The target is a nucleotidyltransferase from Bacteroidota.

Target sequence: MEEKLKDTLLLICKLLNKFQVRYVLVGGTAVALNGYYRHSITISGELSDKPDIDIWYNPTYENYYNILKVMQELGQDVTEFMEEQTPDPRKSFFKVEFDDFTLDLLPEIKANIKFMEADKRKGTVEFEGTEVHFINYSDLIEDKKATARKKDLEDIERLRDIRGEE

Starting minibinder sequence: QRDDRRYFRLPYFDRDGRRRIADLLVDEDRLRSPRNGRVRVRARDDDDDDDDDAFLVPYRRDRDGRSRLYRFVRL

Computed backbone of the complex, before any changes:
Amino acid sequence: MEEKLKDTLLLICKLLNKFQVRYVLVGGTAVALNGYYRHSITISGELSDKPDIDIWYNPTYENYYNILKVMQELGQDVTEFMEEQTPDPRKSFFKVEFDDFTLDLLPEIKANIKFMEADKRKGTVEFEGTEVHFINYSDLIEDKKATARKKDLEDIERLRDIRGEE
Amino acid sequence: QRDDRRYFRLPYFDRDGRRRIADLLVDEDRLRSPRNGRVRVRARDDDDDDDDDAFLVPYRRDRDGRSRLYRFVRL
Repeated sequence: MEEKLKDTLLLICKLLNKFQVRYVLVGGTAVALNGYYRHSITISGELSDKPDIDIWYNPTYENYYNILKVMQELGQDVTEFMEEQTPDPRKSFFKVEFDDFTLDLLPEIKANIKFMEADKRKGTVEFEGTEVHFINYSDLIEDKKATARKKDLEDIERLRDIRGEE
Repeated sequence: QRDDRRYFRLPYFDRDGRRRIADLLVDEDRLRSPRNGRVRVRARDDDDDDDDDAFLVPYRRDRDGRSRLYRFVRL
């Protein structure tokens, strides 16, 4: 339900903010947030009891270790990563499957867009005192085009309906 | 989308059921949405042209099985 997605976002983004992680939400959650931002309505053709949260993080060393702290706060044993001598944040993907949601932490997206530029254009909404950052409309379209799966093409159409293509 | 595979370093079960970590050519989208935990892969040093099935192995899981952590390192 939409309320479960919001509660999950609050949990995750509160921790991301606590540990000063630079990030933007991408994927299906970003589609919903772009619709909510404009119309205060969650738009989802595939509403699930188990949200899939996709986070694009700025892949610096500092941000990478802050991501590890977020995962540790979520109950994950990250000791081996903390002790790793020469990690490469730019190439490190994490996935955490919980019973009630899935969290994907991505160092990159498919579109040819630099994180710092997307970060400058990002959308921000506030839920219950917690800032939530997400990839803006134009960058999301580019990422969906670069991915080009059937579901991504459907998301592009949905996003264009939100804007009215003026 | 055709040949959009990339090499990732990930844990898997080999044919003998042993847990290994290797550099595998795999579809990134399949890593994120595997069918029954199974993905089609090709090992870098494999002489066989055929892709093999690999079963993703969580890097860590908590004691009560409530979560599973995976890490994939792109090469």

All structures and effects on binding described here were predicted by computation rather than measured.

## Step 1: Tyr70Lys

Binder Tyr70, in strand 5, made a backbone hydrogen bond with target Lys95, lay against Lys95 and Glu97, and hydrogen-bonded to Glu97. With lysine in its place, the design scored below the start and could not be placed confidently on the target. A flexible, positive side chain probably replaced the ring poorly, and it may have been repelled by Lys95.

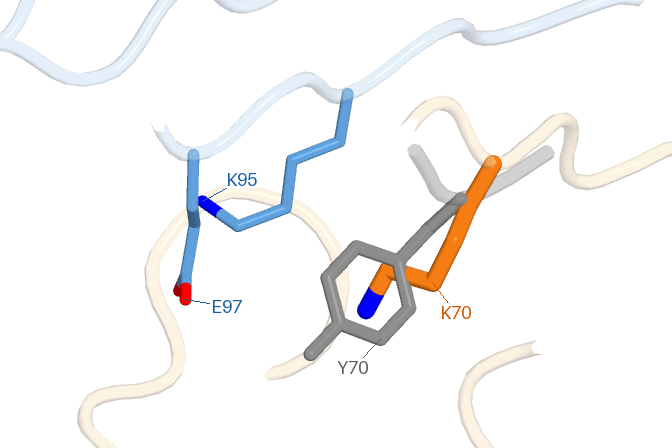
Tyr70Lys beside target Lys95 and Glu97, with the old side chain in gray, the new one in orange and target residues in blue. In every panel, a dashed line is a polar contact in that particular model; the text goes by what most predictions agree on, which may be fewer bonds.

## Step 2: Arg66Phe and Arg71Lys

Binder Arg66, in a loop, shared a backbone hydrogen bond with target Asp99. Arg71, in strand 5, hydrogen-bonded to target Tyr64, packed against Phe81 and Phe94, and formed a salt bridge with Glu84. Replacing both gave a predicted loss and no reliable binding geometry. Lysine keeps arginine's charge but lacks its flat, far-reaching end group, which may have mattered, although either substitution could have been responsible.

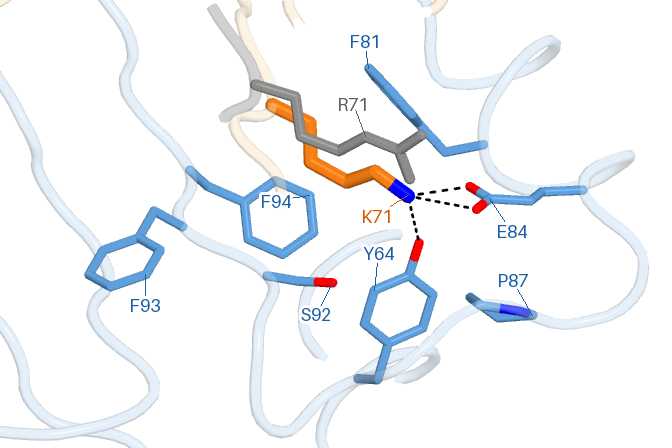
Arg71Lys with target Tyr64, Phe81, Glu84 and Phe94.

## Step 3: Pro34Glu and Leu69Trp

Binder Pro34, in a loop, only grazed target Lys95, while Leu69 in strand 5 rested against target Gln76. The variant scored below the starting design, and its position on the target was uncertain. Tryptophan may have been too bulky for the leucine's site, or removing proline may have loosened the loop.

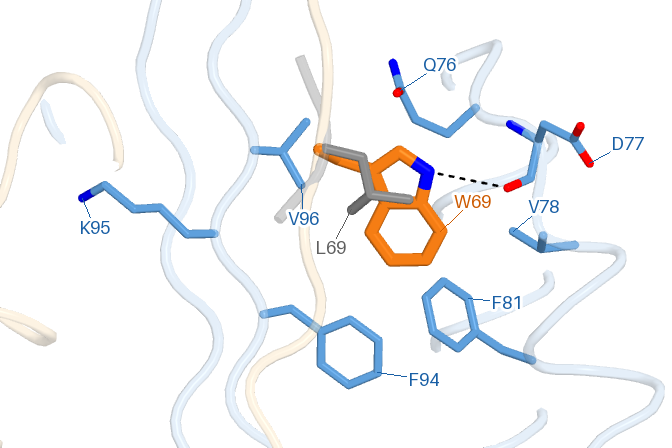
Leu69Trp with target Gln76, Phe81, Phe94 and Val96.

## Step 4: Arg66Tyr and Phe72Asp

Binder Arg66, the backbone partner of target Asp99, was changed along with Phe72, which met target Phe93 through both a backbone hydrogen bond and packing. A predicted loss followed, again without a dependable model of the complex. Aspartate forms strands poorly and is an unlikely partner for an aromatic ring, but the tyrosine could also have been at fault.

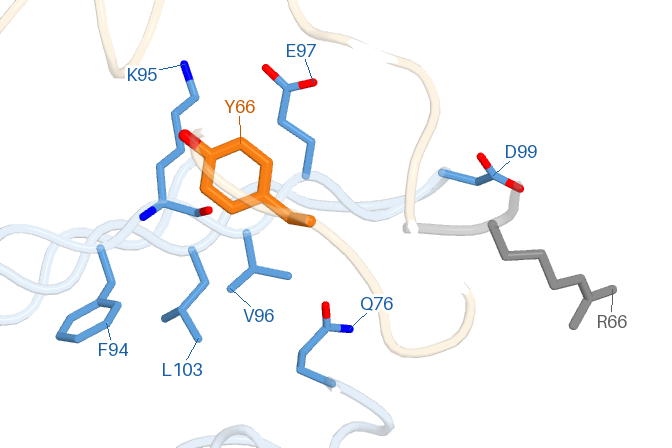
Arg66Tyr, with the variant laid onto the earlier design's pose, near target Gln76, Glu97 and Asp99.

## Step 5: Arg68Leu and Arg71Gln

Binder Arg68, in strand 5, engaged target Glu97 through a backbone hydrogen bond, packing and a salt bridge. Arg71 reached target Tyr64, Phe81, Glu84 and Phe94. This pair also scored below the start, with no trustworthy pose. Losing both positive charges opposite acidic residues may have been too much for this interface, which left the starting sequence as the working design.

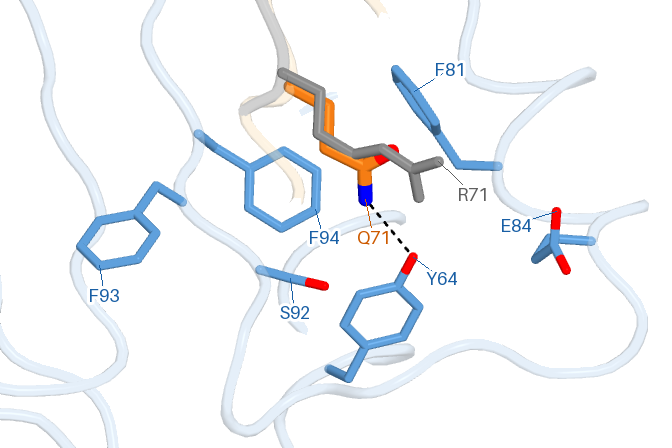
Arg71Gln with target Tyr64, Phe81, Glu84 and Phe94.

## Step 6: Pro58Tyr and Asp62Ser

Neither binder Pro58, in strand 4, nor Asp62, in a loop, had a persistent contact with the target. Changing them produced a large predicted gain, and the variant became the working design.

Tyr58 packed against target Phe81, Ser62 brushed target Gly75, and the binder shifted. In its strand 1, Arg6 gained a salt bridge with target Glu97, Pro11 reached Lys110, and Phe8 moved from Phe93 to Lys95. Salt bridges from binder Asp4 to target Lys110 and from binder Arg32 to target Asp54 disappeared. Removing proline may have made strand 4 more regular, and removing aspartate may have eased repulsion near target Asp77 and Asp99. The two contributions were not separated.

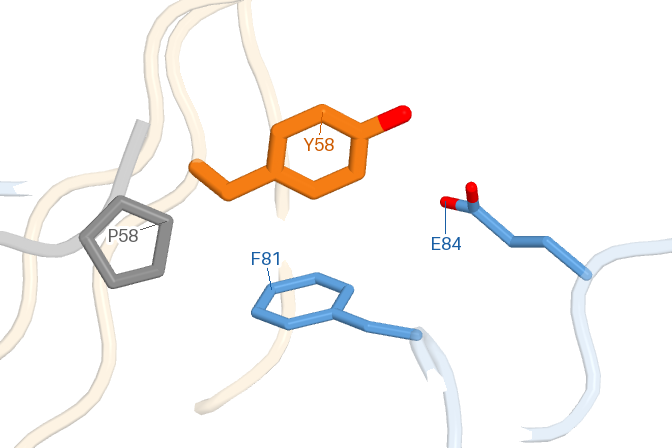
Pro58Tyr, with the old binder laid onto the new pose, near target Phe81 and Glu84.

## Step 7: Tyr7Phe and Tyr58Asp

Binder Tyr7, in strand 1, had no lasting target contact, and Tyr58 lay on target Phe81. The variant scored about level with the working design and was not kept. Phe7 stayed clear of the target and Asp58 still packed against Phe81, while some binder contacts around target Glu108 to Ala111 were lost or rearranged. The ring at position 58 thus appeared dispensable, suggesting that the earlier gain owed more to losing proline or to Asp62Ser.

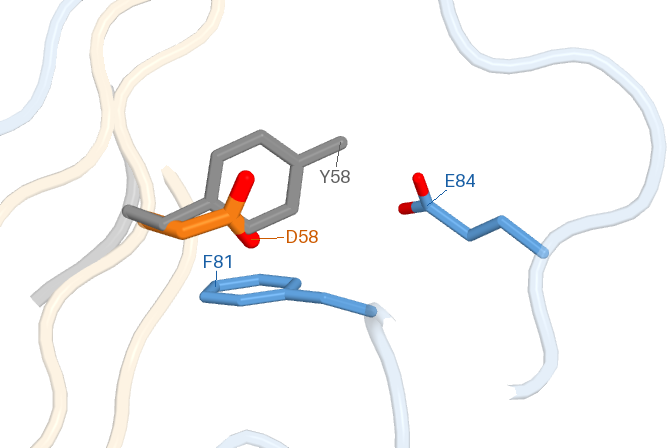
Tyr58Asp with target Phe81 and Glu84.

## Step 8: Tyr70Trp

In the working design, binder Tyr70 paired with the backbone of target Lys95 and packed against Glu97. Tryptophan scored above it and was carried forward. Trp70 kept these interactions and added packing against Lys95 and a hydrogen bond to Glu97, although binder Arg19 left target Ala111. The broader indole probably covered the aliphatic stems of both target side chains while offering a hydrogen-bond donor. Together with the lysine result, this pointed to a preference for a large aromatic ring.

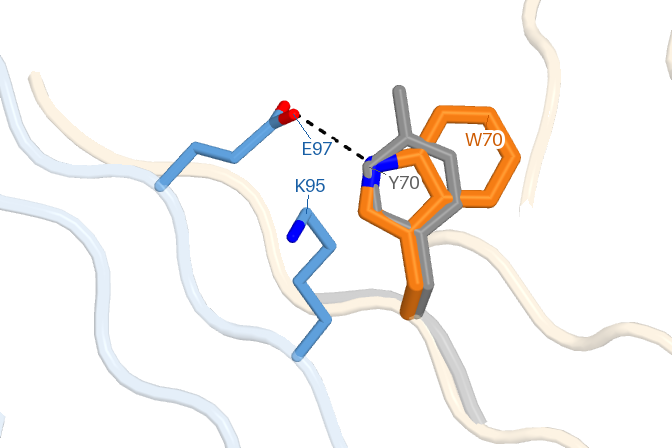
Tyr70Trp with target Lys95 and Glu97.

## Step 9: Tyr12Leu and Phe13Tyr

In binder strand 1, Tyr12 made glancing contact with target Phe93, and Phe13 packed against target Glu108. The substitutions led to a predicted loss and were dropped. Neither new residue held a steady contact, and the binder shifted. Its Arg38 and Arg74 gained salt bridges with target Glu80 and Glu108, respectively, but Arg6, Phe8 and Leu10 lost their contacts with target Glu97, Lys95 and Phe93. The withdrawal of strand 1 probably outweighed the new charge pairs.

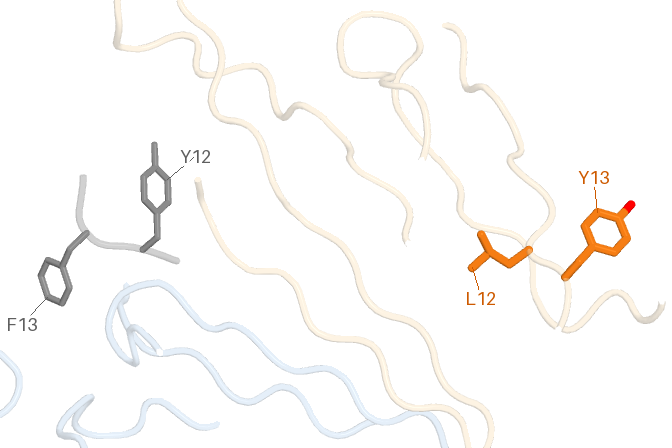
Phe13Tyr and Tyr12Leu, with the old binder laid onto the new pose and no target residue close enough to be drawn.

## Step 10: Arg74Leu

Binder Arg74, in strand 5, made a backbone hydrogen bond with target Lys91 and packed against it, bringing like charges together. Leucine left predicted binding essentially unchanged and was not adopted. Leu74 preserved the backbone bond and packing without the charge, while binder Arg71 lost a hydrogen bond to target Ser92. The repulsion was probably minor, with backbone pairing the more important feature.

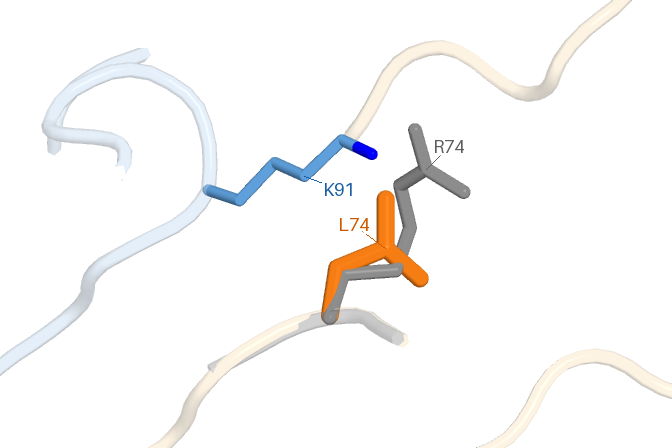
Arg74Leu with target Lys91.

## Step 11: Pro11Ile

Binder Pro11, in strand 1, sat against target Ile109 and Lys110. The isoleucine variant scored below the working design and was set aside. Ile11 touched the same residues and binder Tyr12 gained packing against target Phe93, but binder Arg19 lost a hydrogen bond to the backbone of Lys110. These small changes did not clearly explain the result, though proline may have held the local backbone in a useful shape.

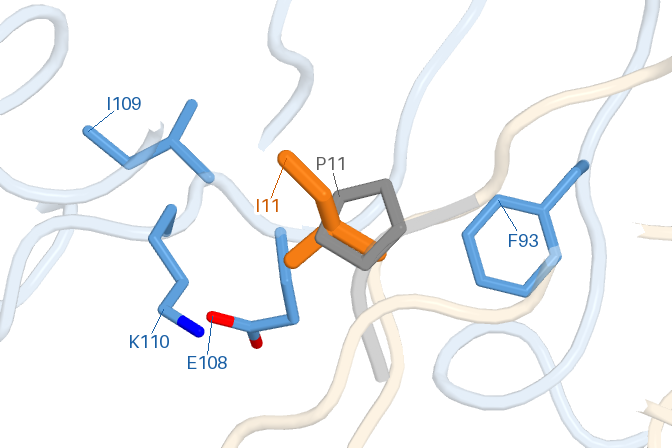
Pro11Ile with target Phe93, Glu108, Ile109 and Lys110.

## Step 12: Arg5Ile and Phe13Val

Both substitutions lay in binder strand 1, where Arg5 had no steady target contact and Phe13 rested on target Glu108. Together they gave a predicted gain and entered the working design.

Ile5 remained off the interface, and Val13 still packed against Glu108. Binder Tyr12 and Arg19 gained packing against target Phe93 and Asn112, respectively. Arg19 lost its bond to the Lys110 backbone, and binder Arg66 lost a salt bridge with target Asp99. Isoleucine and valine both favor strands and may have steadied this one, or the smaller residue at 13 may have let its neighbors settle closer. Neither was tested alone.

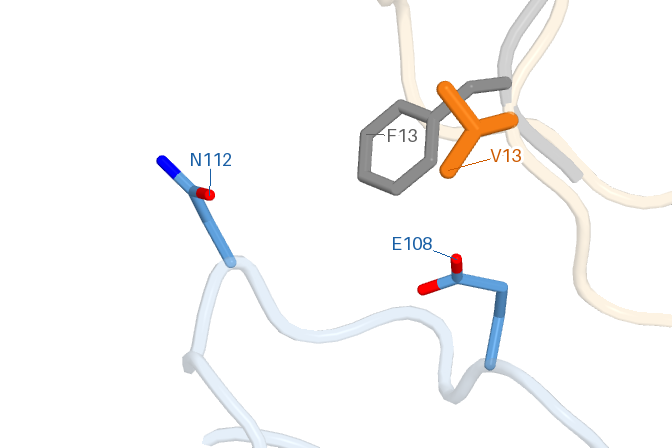
Phe13Val with target Glu108 and Asn112.

## Step 13: Arg68Val and Arg74Leu

Binder Arg68 held target Glu97 by a backbone hydrogen bond and a salt bridge, and Arg74 paired with and packed against target Lys91. Scores were comparable to those of the working design, which was retained. Both backbone bonds and the Lys91 packing survived, but the salt bridge did not. Binder Trp70 gained packing against target Lys95, while Tyr12 left Phe93. At this stage, strand pairing appeared to matter more than either charge.

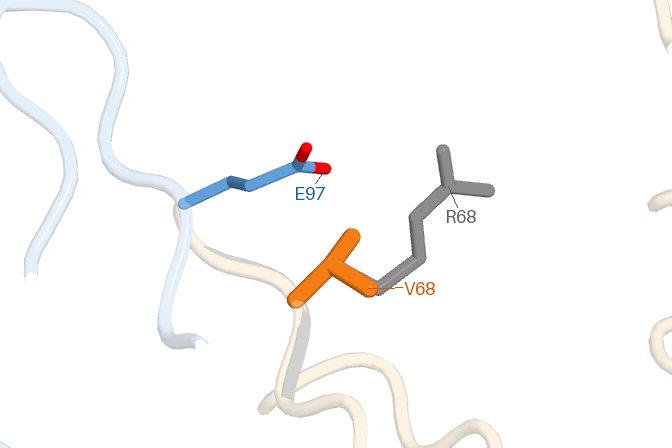
Arg68Val with target Glu97.

## Step 14: Arg19Tyr

Binder Arg19, in strand 2, formed a salt bridge with target Glu108, hydrogen-bonded to the backbones of Ile109 and Ala111, and both bonded to and packed against Asn112. Tyrosine brought a predicted loss and was discarded. Tyr19 lay against Lys110, Ala111 and Asn112 and kept a hydrogen bond to Asn112, but the salt bridge and backbone bonds vanished. Binder Tyr12, Arg60 and Leu69 also lost contacts. This target loop probably suits arginine, whose charged group can donate hydrogen bonds in several directions.

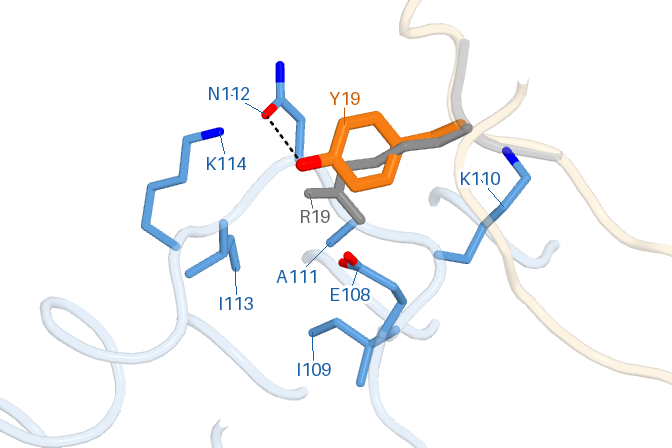
Arg19Tyr with the target loop from Glu108 to Ile113.

## Step 15: Arg6Trp and Phe72Leu

Binder Arg6 formed a salt bridge with target Glu97, and Phe72 paired with and packed against target Phe93. The variant scored below the working design and was not kept. Trp6 merely packed against Glu97, whereas Leu72 retained both kinds of contact with Phe93. Binder Trp70 gained packing against target Lys95, but Pro11, Tyr12 and Arg60 lost theirs against target Lys110, Phe93 and Phe81. The missing salt bridge, the smaller surface of leucine, or both could have been the cause.

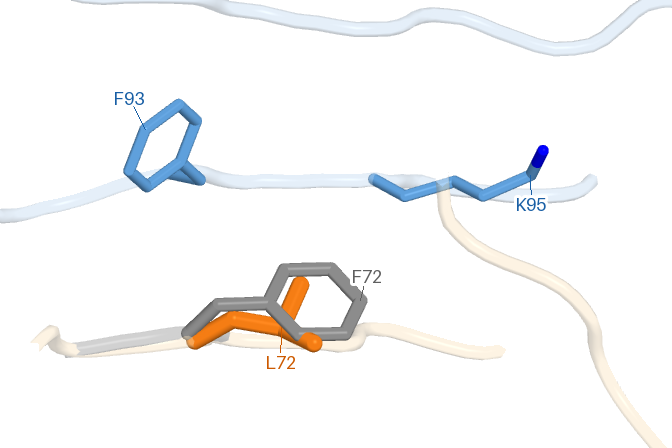
Phe72Leu with target Phe93 and Lys95.

## Step 16: Gln1Asp

Binder Gln1, at the amino terminus, had no stable contact with the target. Aspartate made no appreciable difference to predicted binding and was not carried forward. It made no steady contact either, as expected for a terminal residue away from the interface.

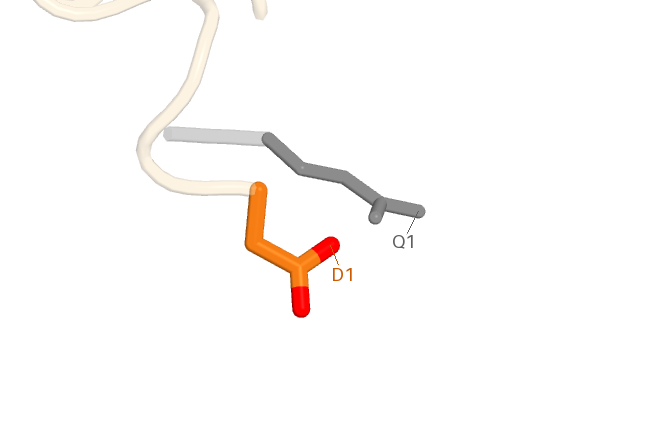
Gln1Asp, with no target residue close enough to be drawn.

## Step 17: Arg71Met

Binder Arg71 hydrogen-bonded to target Tyr64 and Ser92, packed against Phe81 and Phe94, and formed a salt bridge with Glu84. Methionine scored on a par with arginine, so the working design stood. The new side chain gave up the polar bonds but packed against Tyr64, Phe81 and Phe94, while binder Pro11, Tyr12 and Leu69 each lost some packing. Filling this aromatic site appeared to compensate for the lost polar bonds. Lysine and glutamine may have filled it less well, but they were tried only in pairs and on the starting design.

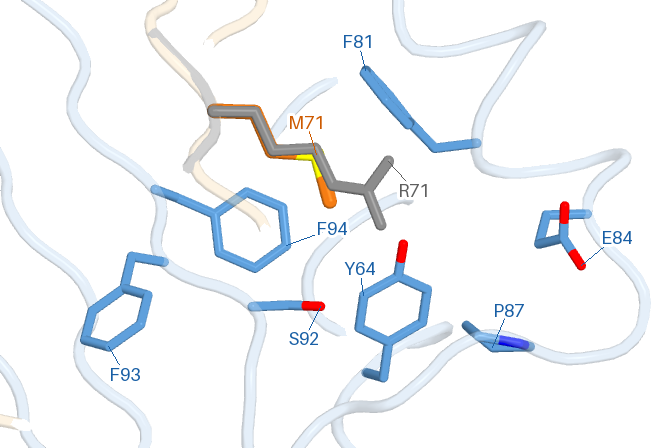
Arg71Met with target Tyr64, Phe81, Glu84, Ser92 and Phe94.

## What the predictions favor

The best design came from step 12 and carried Arg5Ile, Phe13Val, Pro58Tyr, Asp62Ser and Tyr70Trp. It scored far above the start, with a confidently predicted interface.

Final sequence: QRDDIRYFRLPYVDRDGRRRIADLLVDEDRLRSPRNGRVRVRARDDDDDDDDDAFLVYYRRSRDGRSRLWRFVRL

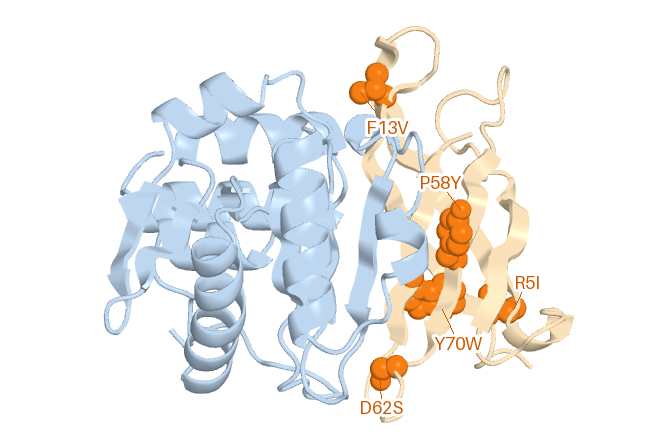
The whole final complex, with the target in pale blue, the binder in pale orange and the side chains that differ from the start as orange spheres.

The predictions favored a binder strand whose positions 68, 70, 72 and 74 paired with the backbones of target Glu97, Lys95, Phe93 and Lys91. Along it, they favored tryptophan at 70 and a long side chain, arginine or methionine, at 71 against target Tyr64, Phe81 and Phe94. Leucine at 69 and phenylalanine at 72 remained the safer choices, although their replacements were tested only in pairs. Positions 68 and 74 tolerated losing their charge in the improved designs.

Beside this strand, the models favored binder Arg19 and Pro11 against the target loop from Glu108 to Asn112. With less certainty, they favored Arg6 opposite target Glu97 and strand-forming residues at binder positions 5 and 13. Binder Tyr58 and Arg60 covered target Glu80 and Phe81, though position 58 did not appear to need a ring.

The predictions argued against lysine at 70, tyrosine at 19, isoleucine at 11, the combination of Pro58 and Asp62, and changes that drew strand 1 away from the target.